# Designing a minibinder for a Segniliparus nitroreductase family protein

The target is a deazaflavin-dependent nitroreductase family protein from Segniliparus.

Target sequence: MAEGAYIFPKWFDRLQVTFMNPLVVKAAPYLPGFAQVVHKGRTSGKTFRTPVNPVQTKGRFVATLGHGTYTDWVRNLIAAGEGEVRFLGRSHRISNFRIVPPGDPGAGLPYIARKALKRIAVFTADID

Starting binder sequence: PEISAEEMHDLAEEYNDADDPKEIKRLQKKMAKYAKRMNLEDYAKYLRKIDPNGSETQAMVVATLMVGIGALFAAEAAEDDDD

Predicted structure:
Amino acid sequence: MAEGAYIFPKWFDRLQVTFMNPLVVKAAPYLPGFAQVVHKGRTSGKTFRTPVNPVQTKGRFVATLGHGTYTDWVRNLIAAGEGEVRFLGRSHRISNFRIVPPGDPGAGLPYIARKALKRIAVFTADID
Amino acid sequence: PEISAEEMHDLAEEYNDADDPKEIKRLQKKMAKYAKRMNLEDYAKYLRKIDPNGSETQAMVVATLMVGIGALFAAEAAEDDDD
Repeated sequence: MAEGAYIFPKWFDRLQVTFMNPLVVKAAPYLPGFAQVVHKGRTSGKTFRTPVNPVQTKGRFVATLGHGTYTDWVRNLIAAGEGEVRFLGRSHRISNFRIVPPGDPGAGLPYIARKALKRIAVFTADID
Repeated sequence: PEISAEEMHDLAEEYNDADDPKEIKRLQKKMAKYAKRMNLEDYAKYLRKIDPNGSETQAMVVATLMVGIGALFAAEAAEDDDD
């Protein structure tokens, strides 16, 4: 699947097909190639956890916005001004959110992010 | 030494930041080789250190999955290089 395959690693598709066990799904934020955004609903105030695929996690947090620029988790983070991302078993505070629009050359961003910017937006954040 | 659990975790972090297709394949192969010799209990203990809210059962599930992912990495890395 061109869209799904390029957003997720190929091994993740094989894992999902083979292991739809809830414990495996809960393990995903600890696995290479994944992160989990923890965000608070703008209206409800409830905490939500949304899996995302980072393209950079060292120095800053960078993720592609393959499901649209202003999805709930993006809007929730922007409204709060701060949030949390979890990857490889660790939690990190994030802040200073930016959205790089499609078509931007993405100078200074990772290669994968620059390729994605030809079609979709990219989200960046500072890791505190 | 117990560096092996931390080293596998560091490799996973490098994989999360890998930006070049050749580097990604190199990391997949390295992680696959390491996963074959990884001590599951040591890795699970390391995970519980870094995530104190995680359960013992979840840490062992993740450690077991890392071994399986290593095998998948080996297969994926070899798939296009067989030309």

Every structure and every shift in binding described here comes from computation, not experiment.

## The first helix, its loop and their neighbors at the interface

Changing the binder's D to N at position 19 and V to Y at position 62 would impair recognition of the target. True? True, predicted recognition suffers badly. In the parent, the best design so far, loop residue D19 rests on target P110 and Y111 and hydrogen-bonds to the backbone of Y111 and I112. The binder's V62, in helix 4, meets target A27 and Y30. The mutant has no reliable placement, so lost charge and added bulk are only possible causes.

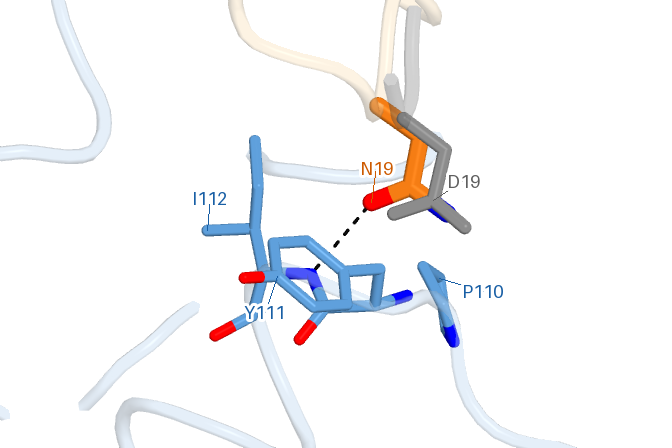
D to N at position 19 near target P110, Y111 and I112, with the old side chain gray, the new one orange and target residues blue. Here and below, any dashes link polar atoms that lie close in one sampled model; the text goes by what most predictions agree on, which may be fewer bonds.

Is binding diminished in the mutant with A to N at position 12 and I to V at position 69? Yes, the predicted drop is large. The parent's A12, in helix 1, touches target L88, while its I69, in helix 4, lies against target W11 and L31. No trustworthy complex emerges. A polar amide may suit the leucine poorly, or the shorter valine may leave a gap.

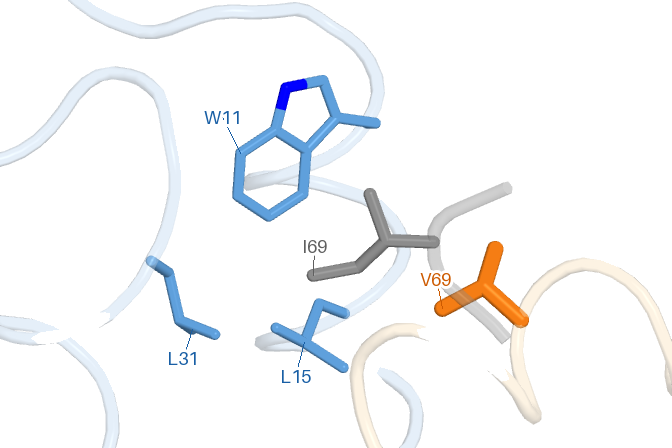
I to V at position 69, overlaid on the parent's pose, with target W11, L15 and L31.

Would you expect I to Y at position 50 and V to L at position 61 to loosen the binder's hold? Yes, the modelled hold loosens. In helix 3, I50 touches target R90; tyrosine adds a hydrogen bond to it and reaches G89. In helix 4, leucine settles against target L23, which valine only grazed. The binder's I69 loses target W11, but the contacts give no clear reason for the decline.

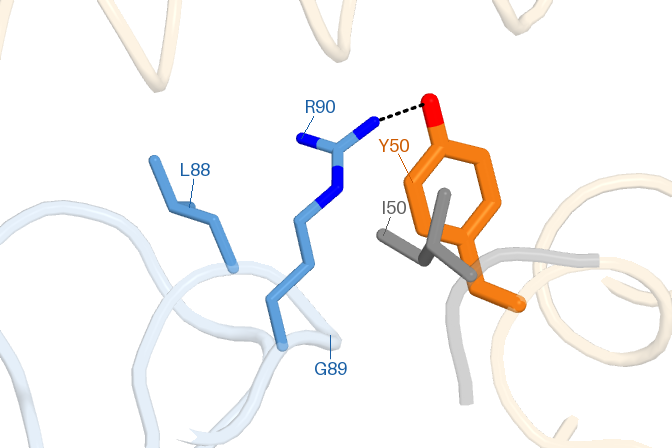
I to Y at position 50, with target L88, G89 and R90.

Can you tell me whether E to Y at position 13 and D to Y at position 19 compromise binding? They do, severely, in the prediction. The parent's E13 lies on target L88, and its D19 bonds to the target backbone at Y111 and I112. The mutant cannot be placed with confidence. Both replacements of D19 remove a compact, charged hydrogen-bond acceptor, which may matter, though neither comes alone.

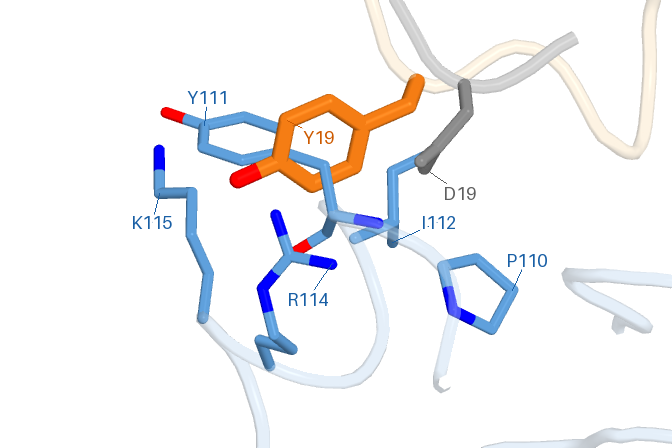
D to Y at position 19, overlaid on the parent's pose, with target P110, Y111, I112, R114 and K115.

I need a binder at least as good as the parent. Does the mutant with N to T at position 16 and I to E at position 50 clear that bar? No, it is predicted to fall far short. The parent's N16 hydrogen-bonds to the backbone of target G33, and the shorter threonine may not reach. Glutamate might seem a natural partner for target R90, which I50 touches, but no dependable pose supports that pairing. The parent remains the starting design.

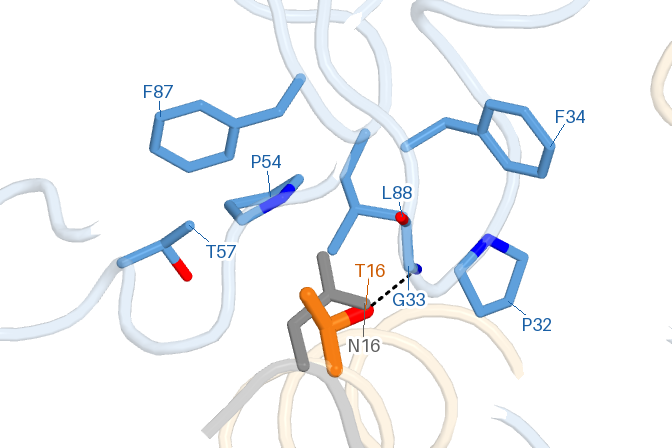
N to T at position 16, with target P32, G33, F34, P54, T57, F87 and L88.

## The approach to helix 4 and the face of helix 1

Changing G to P at position 54 and E to P at position 56 would impair recognition. True? Not true; predicted recognition improves, and this mutant becomes the parent. Neither original residue keeps a steady target contact. The new loop residue P54 rests against target Y30, while P56, early in helix 4, stays clear. Proline pairs well with aromatic rings and restricts the backbone, so packing or stiffening could explain the gain.

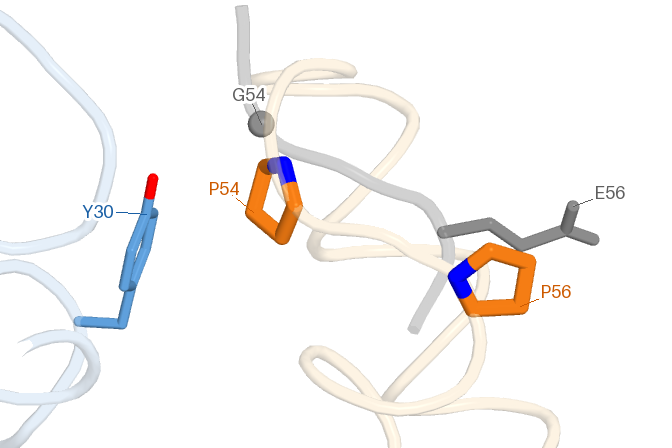
G to P at position 54 and E to P at position 56, with target Y30.

Does binding diminish with A to V at position 12 and E to R at position 13? Yes, sharply, according to the model. Both parent residues touch target L88, and E13 now also forms a salt bridge with target R90. The mutant's position on the target is uncertain. Arginine would replace that attraction with repulsion, and valine, like asparagine earlier, may be too large for alanine's space.

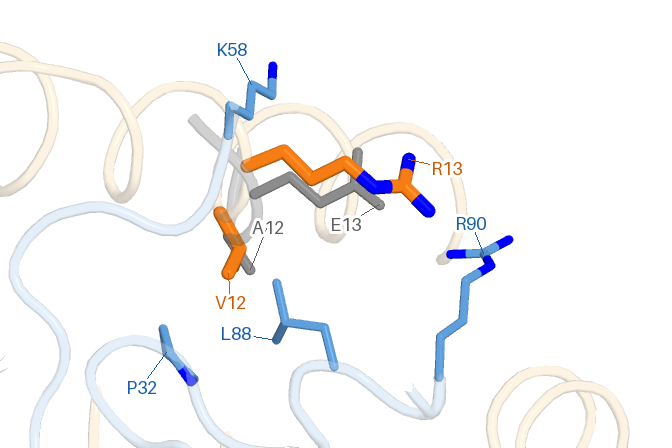
E to R at position 13 and A to V at position 12, overlaid on the parent's pose, with target P32, K58, L88 and R90.

Would you expect P to E at position 21 and T to M at position 64 to loosen the hold? No, the computed hold is about the same, and the parent is kept. Glutamate gives up the contact that P21, in helix 2, makes with target Y111. Position 64, in helix 4, has no lasting target contact either way. New contacts elsewhere, including binder I24 with target I112, may offset the loss.

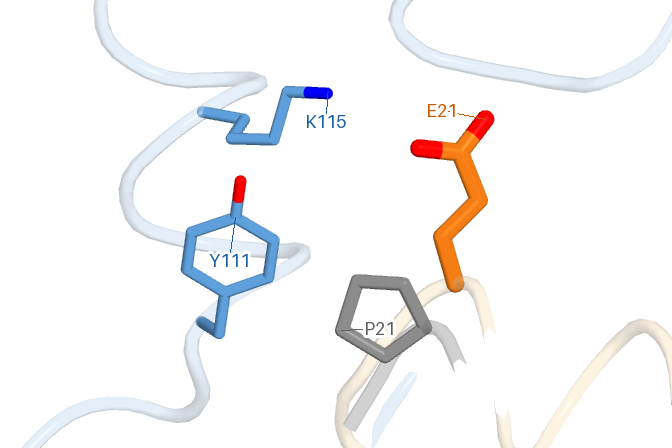
P to E at position 21, with target Y111 and K115.

Do Y to T at position 15 and Q to E at position 58 compromise binding? Yes, predicted binding weakens. The parent's Y15, in helix 1, hydrogen-bonds to target W11 and covers W11, P32 and G33; threonine keeps none of this. In helix 4, glutamate forms a salt bridge with target K26, which glutamine hardly reached. That bridge apparently cannot offset the missing ring and the loosened contacts of binder H9 and A12 with target L88.

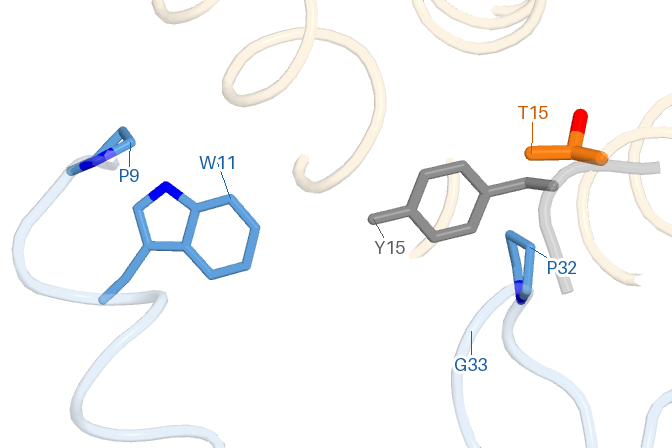
Y to T at position 15, with target P9, W11, P32 and G33.

## Around the interface and along helix 4

If I need to match the parent, will E to K at position 6 and L to V at position 11 do? Yes, the mutant is predicted to surpass it and is carried forward. Neither helix 1 position steadily touches the target, before or after. Some contacts even disappear, including the bridge from binder E13 to target R90, so the interface does not explain the gain.

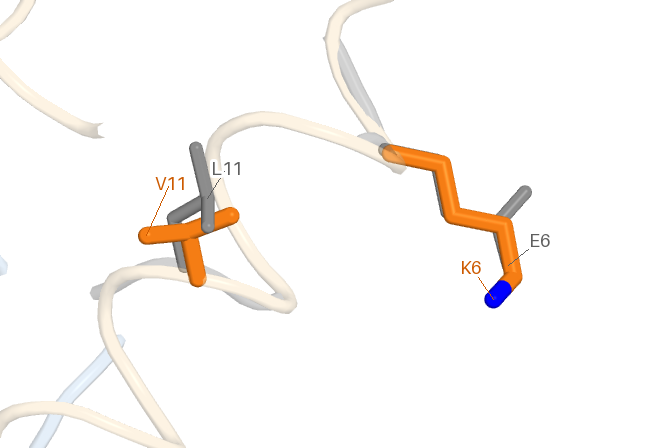
E to K at position 6 and L to V at position 11, with no target residue close enough to draw.

Changing T to R at position 64 and A to D at position 71 would impair recognition. True? Not true; predicted recognition stays roughly steady, and the parent is retained. These helix 4 positions have no persistent target partners in either design, which probably explains why they accept charges. Elsewhere, binder E76 gains a hydrogen bond to the backbone of target W11.

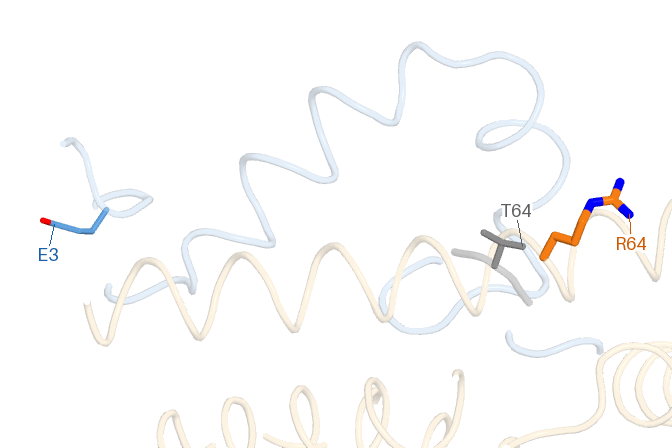
T to R at position 64, with target E3.

Is binding diminished by A to V at position 18 and L to Y at position 72? Yes, it is expected to decline. Loop position 18 only brushes target V55 with either side chain. In helix 4, L72 lies on target W11, and tyrosine reaches K10 too, while binder L65 loses target V24. Replacing leucine may disturb how the helix sits, though the valine could also contribute.

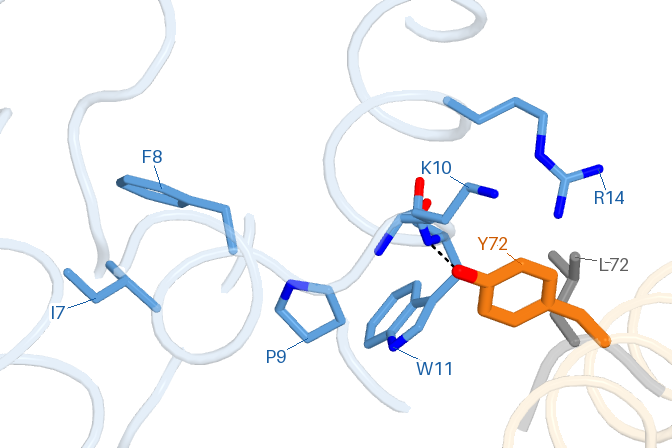
L to Y at position 72, with target I7, F8, P9, K10, W11 and R14.

Would you expect A to G at position 5 and Y to E at position 46 to loosen the hold? No, the modelled hold tightens, making this mutant the parent. These positions, in helices 1 and 3, have no regular target contact before or after. Binder H9 trades a backbone hydrogen bond for packing at target L88, and binder D51 gains target G89. Any benefit seems indirect and cannot be assigned to either change.

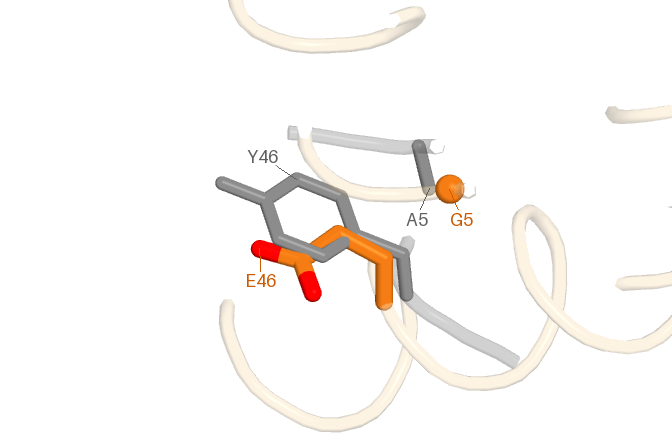
A to G at position 5 and Y to E at position 46, with no target residue near enough to show.

Can you tell me whether Y to A at position 15 and D to E at position 51 compromise binding? Yes, the predicted loss is severe. The parent's Y15 covers target P32. Its loop residue D51 hydrogen-bonds to target Y30, touches G89 and forms a salt bridge with R86. No convincing pose results. Alanine removes the ring, and glutamate, though still acidic, may be too long for that network.

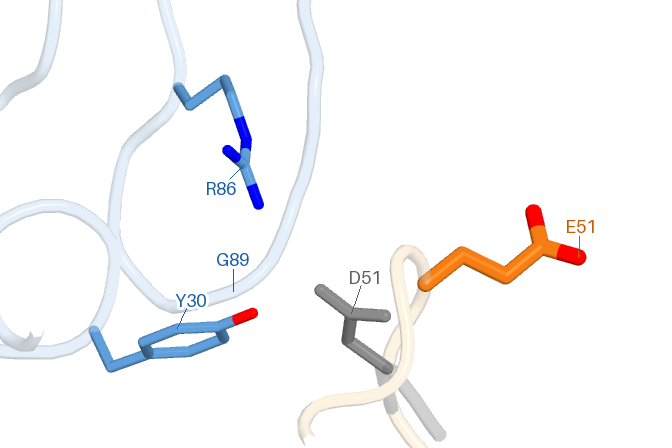
D to E at position 51, with target Y30, R86 and G89.

## The target's W11 and the hydrophobic patch around L31

Is the mutant with Q to E at position 28 and L to I at position 65 at least as good as the parent? No, it falls short in the prediction. In helix 2, Q28 rests on target W11; glutamate hydrogen-bonds to it instead, and binder I24 loses that tryptophan. In helix 4, L65 spans target L23, V24 and L31, whereas isoleucine misses V24. Poorer packing at either site could be responsible.

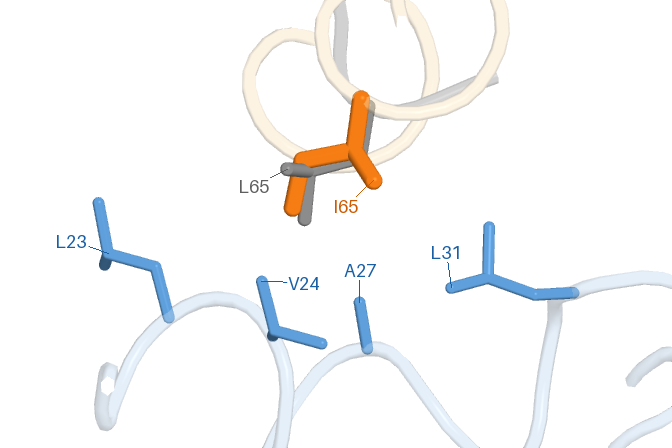
L to I at position 65, with target L23, V24, A27 and L31.

Changing Q to S at position 28 and L to F at position 65 would impair recognition. True? True, modelled recognition is weaker. Phenylalanine keeps leucine's target partners and adds A27, but serine leaves target W11, as does binder I24. Both mutants at these positions lose that packing on W11, suggesting a shared cause, although a preference for leucine's shape also fits.

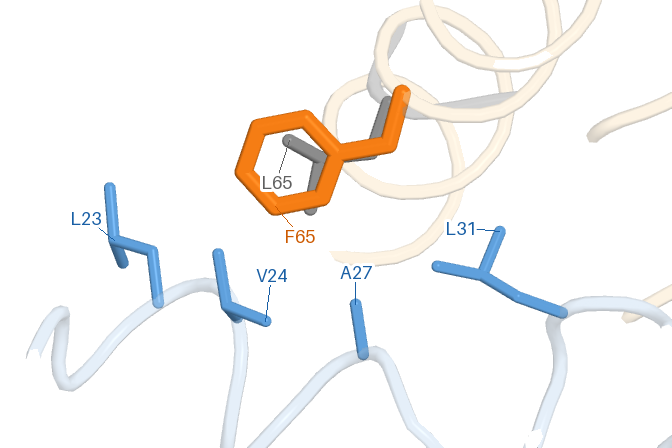
L to F at position 65, with target L23, V24, A27 and L31.

Is binding diminished with Y to V at position 15 and L to Q at position 72? Yes, greatly, by prediction. Valine still touches target P32, with less surface to offer than tyrosine. Glutamine meets target W11 rather than R14, the partner of L72 in this parent. Binder I24 and Q28 both lose W11, and new hydrogen bonds from binder D17 to target T57 and K58 apparently do not compensate.

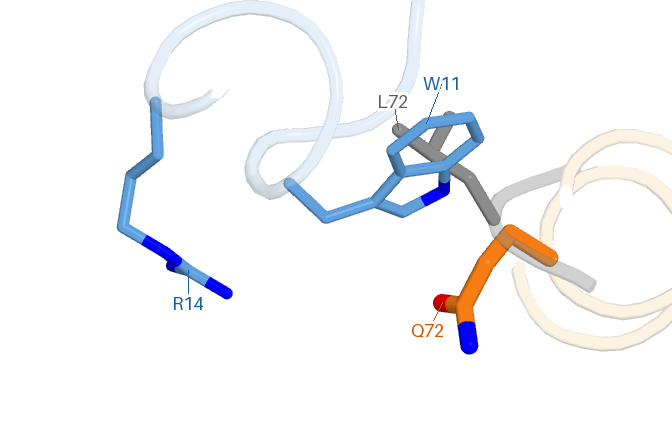
L to Q at position 72, with target W11 and R14.

## What the target wants

The best design combines G to P at position 54, E to P at 56, E to K at 6, L to V at 11, A to G at 5 and Y to E at 46. It is predicted to bind far better than the start, with a confidently modelled interface.

Its sequence is: PEISGKEMHDVAEEYNDADDPKEIKRLQKKMAKYAKRMNLEDYAKELRKIDPNPSPTQAMVVATLMVGIGALFAAEAAEDDDD

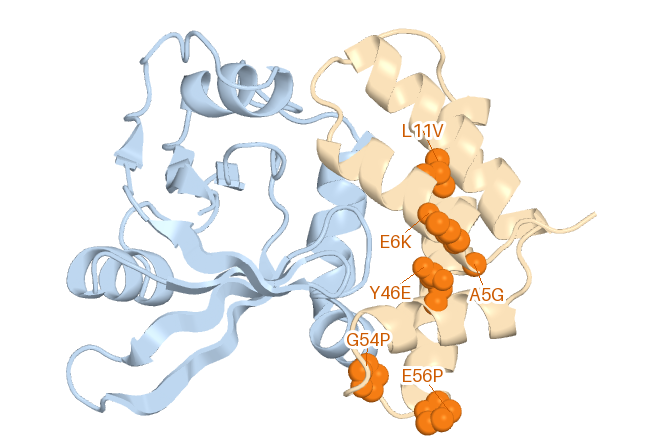
The final complex, with the target pale blue, the binder pale orange and side chains that differ from the start as orange spheres.

Because the changes come in pairs, preferences at single positions are inferences. The predictions favor aliphatic side chains at binder V61, V62, L65 and I69 against the target's hydrophobic patch of L23, V24, A27 and L31, with L72 beside target R14. They favor the binder's aromatic Y15 and small A12 at target P32, and binder I24 and Q28 against target W11.

Around that core, they favor compact polar residues: binder N16 bonding to target G33, D51 bridging target Y30 and R86, and D19 near target P110. Binder E13 and I50 sit by target L88 and R90, and P54 adds packing on target Y30.

The predictions argue against shrinking binder Y15, enlarging A12, replacing D19 or L72, or disturbing the packing on target W11. Extra contacts alone are a poor guide: the modelled gains all come from positions that had no steady contact with the target.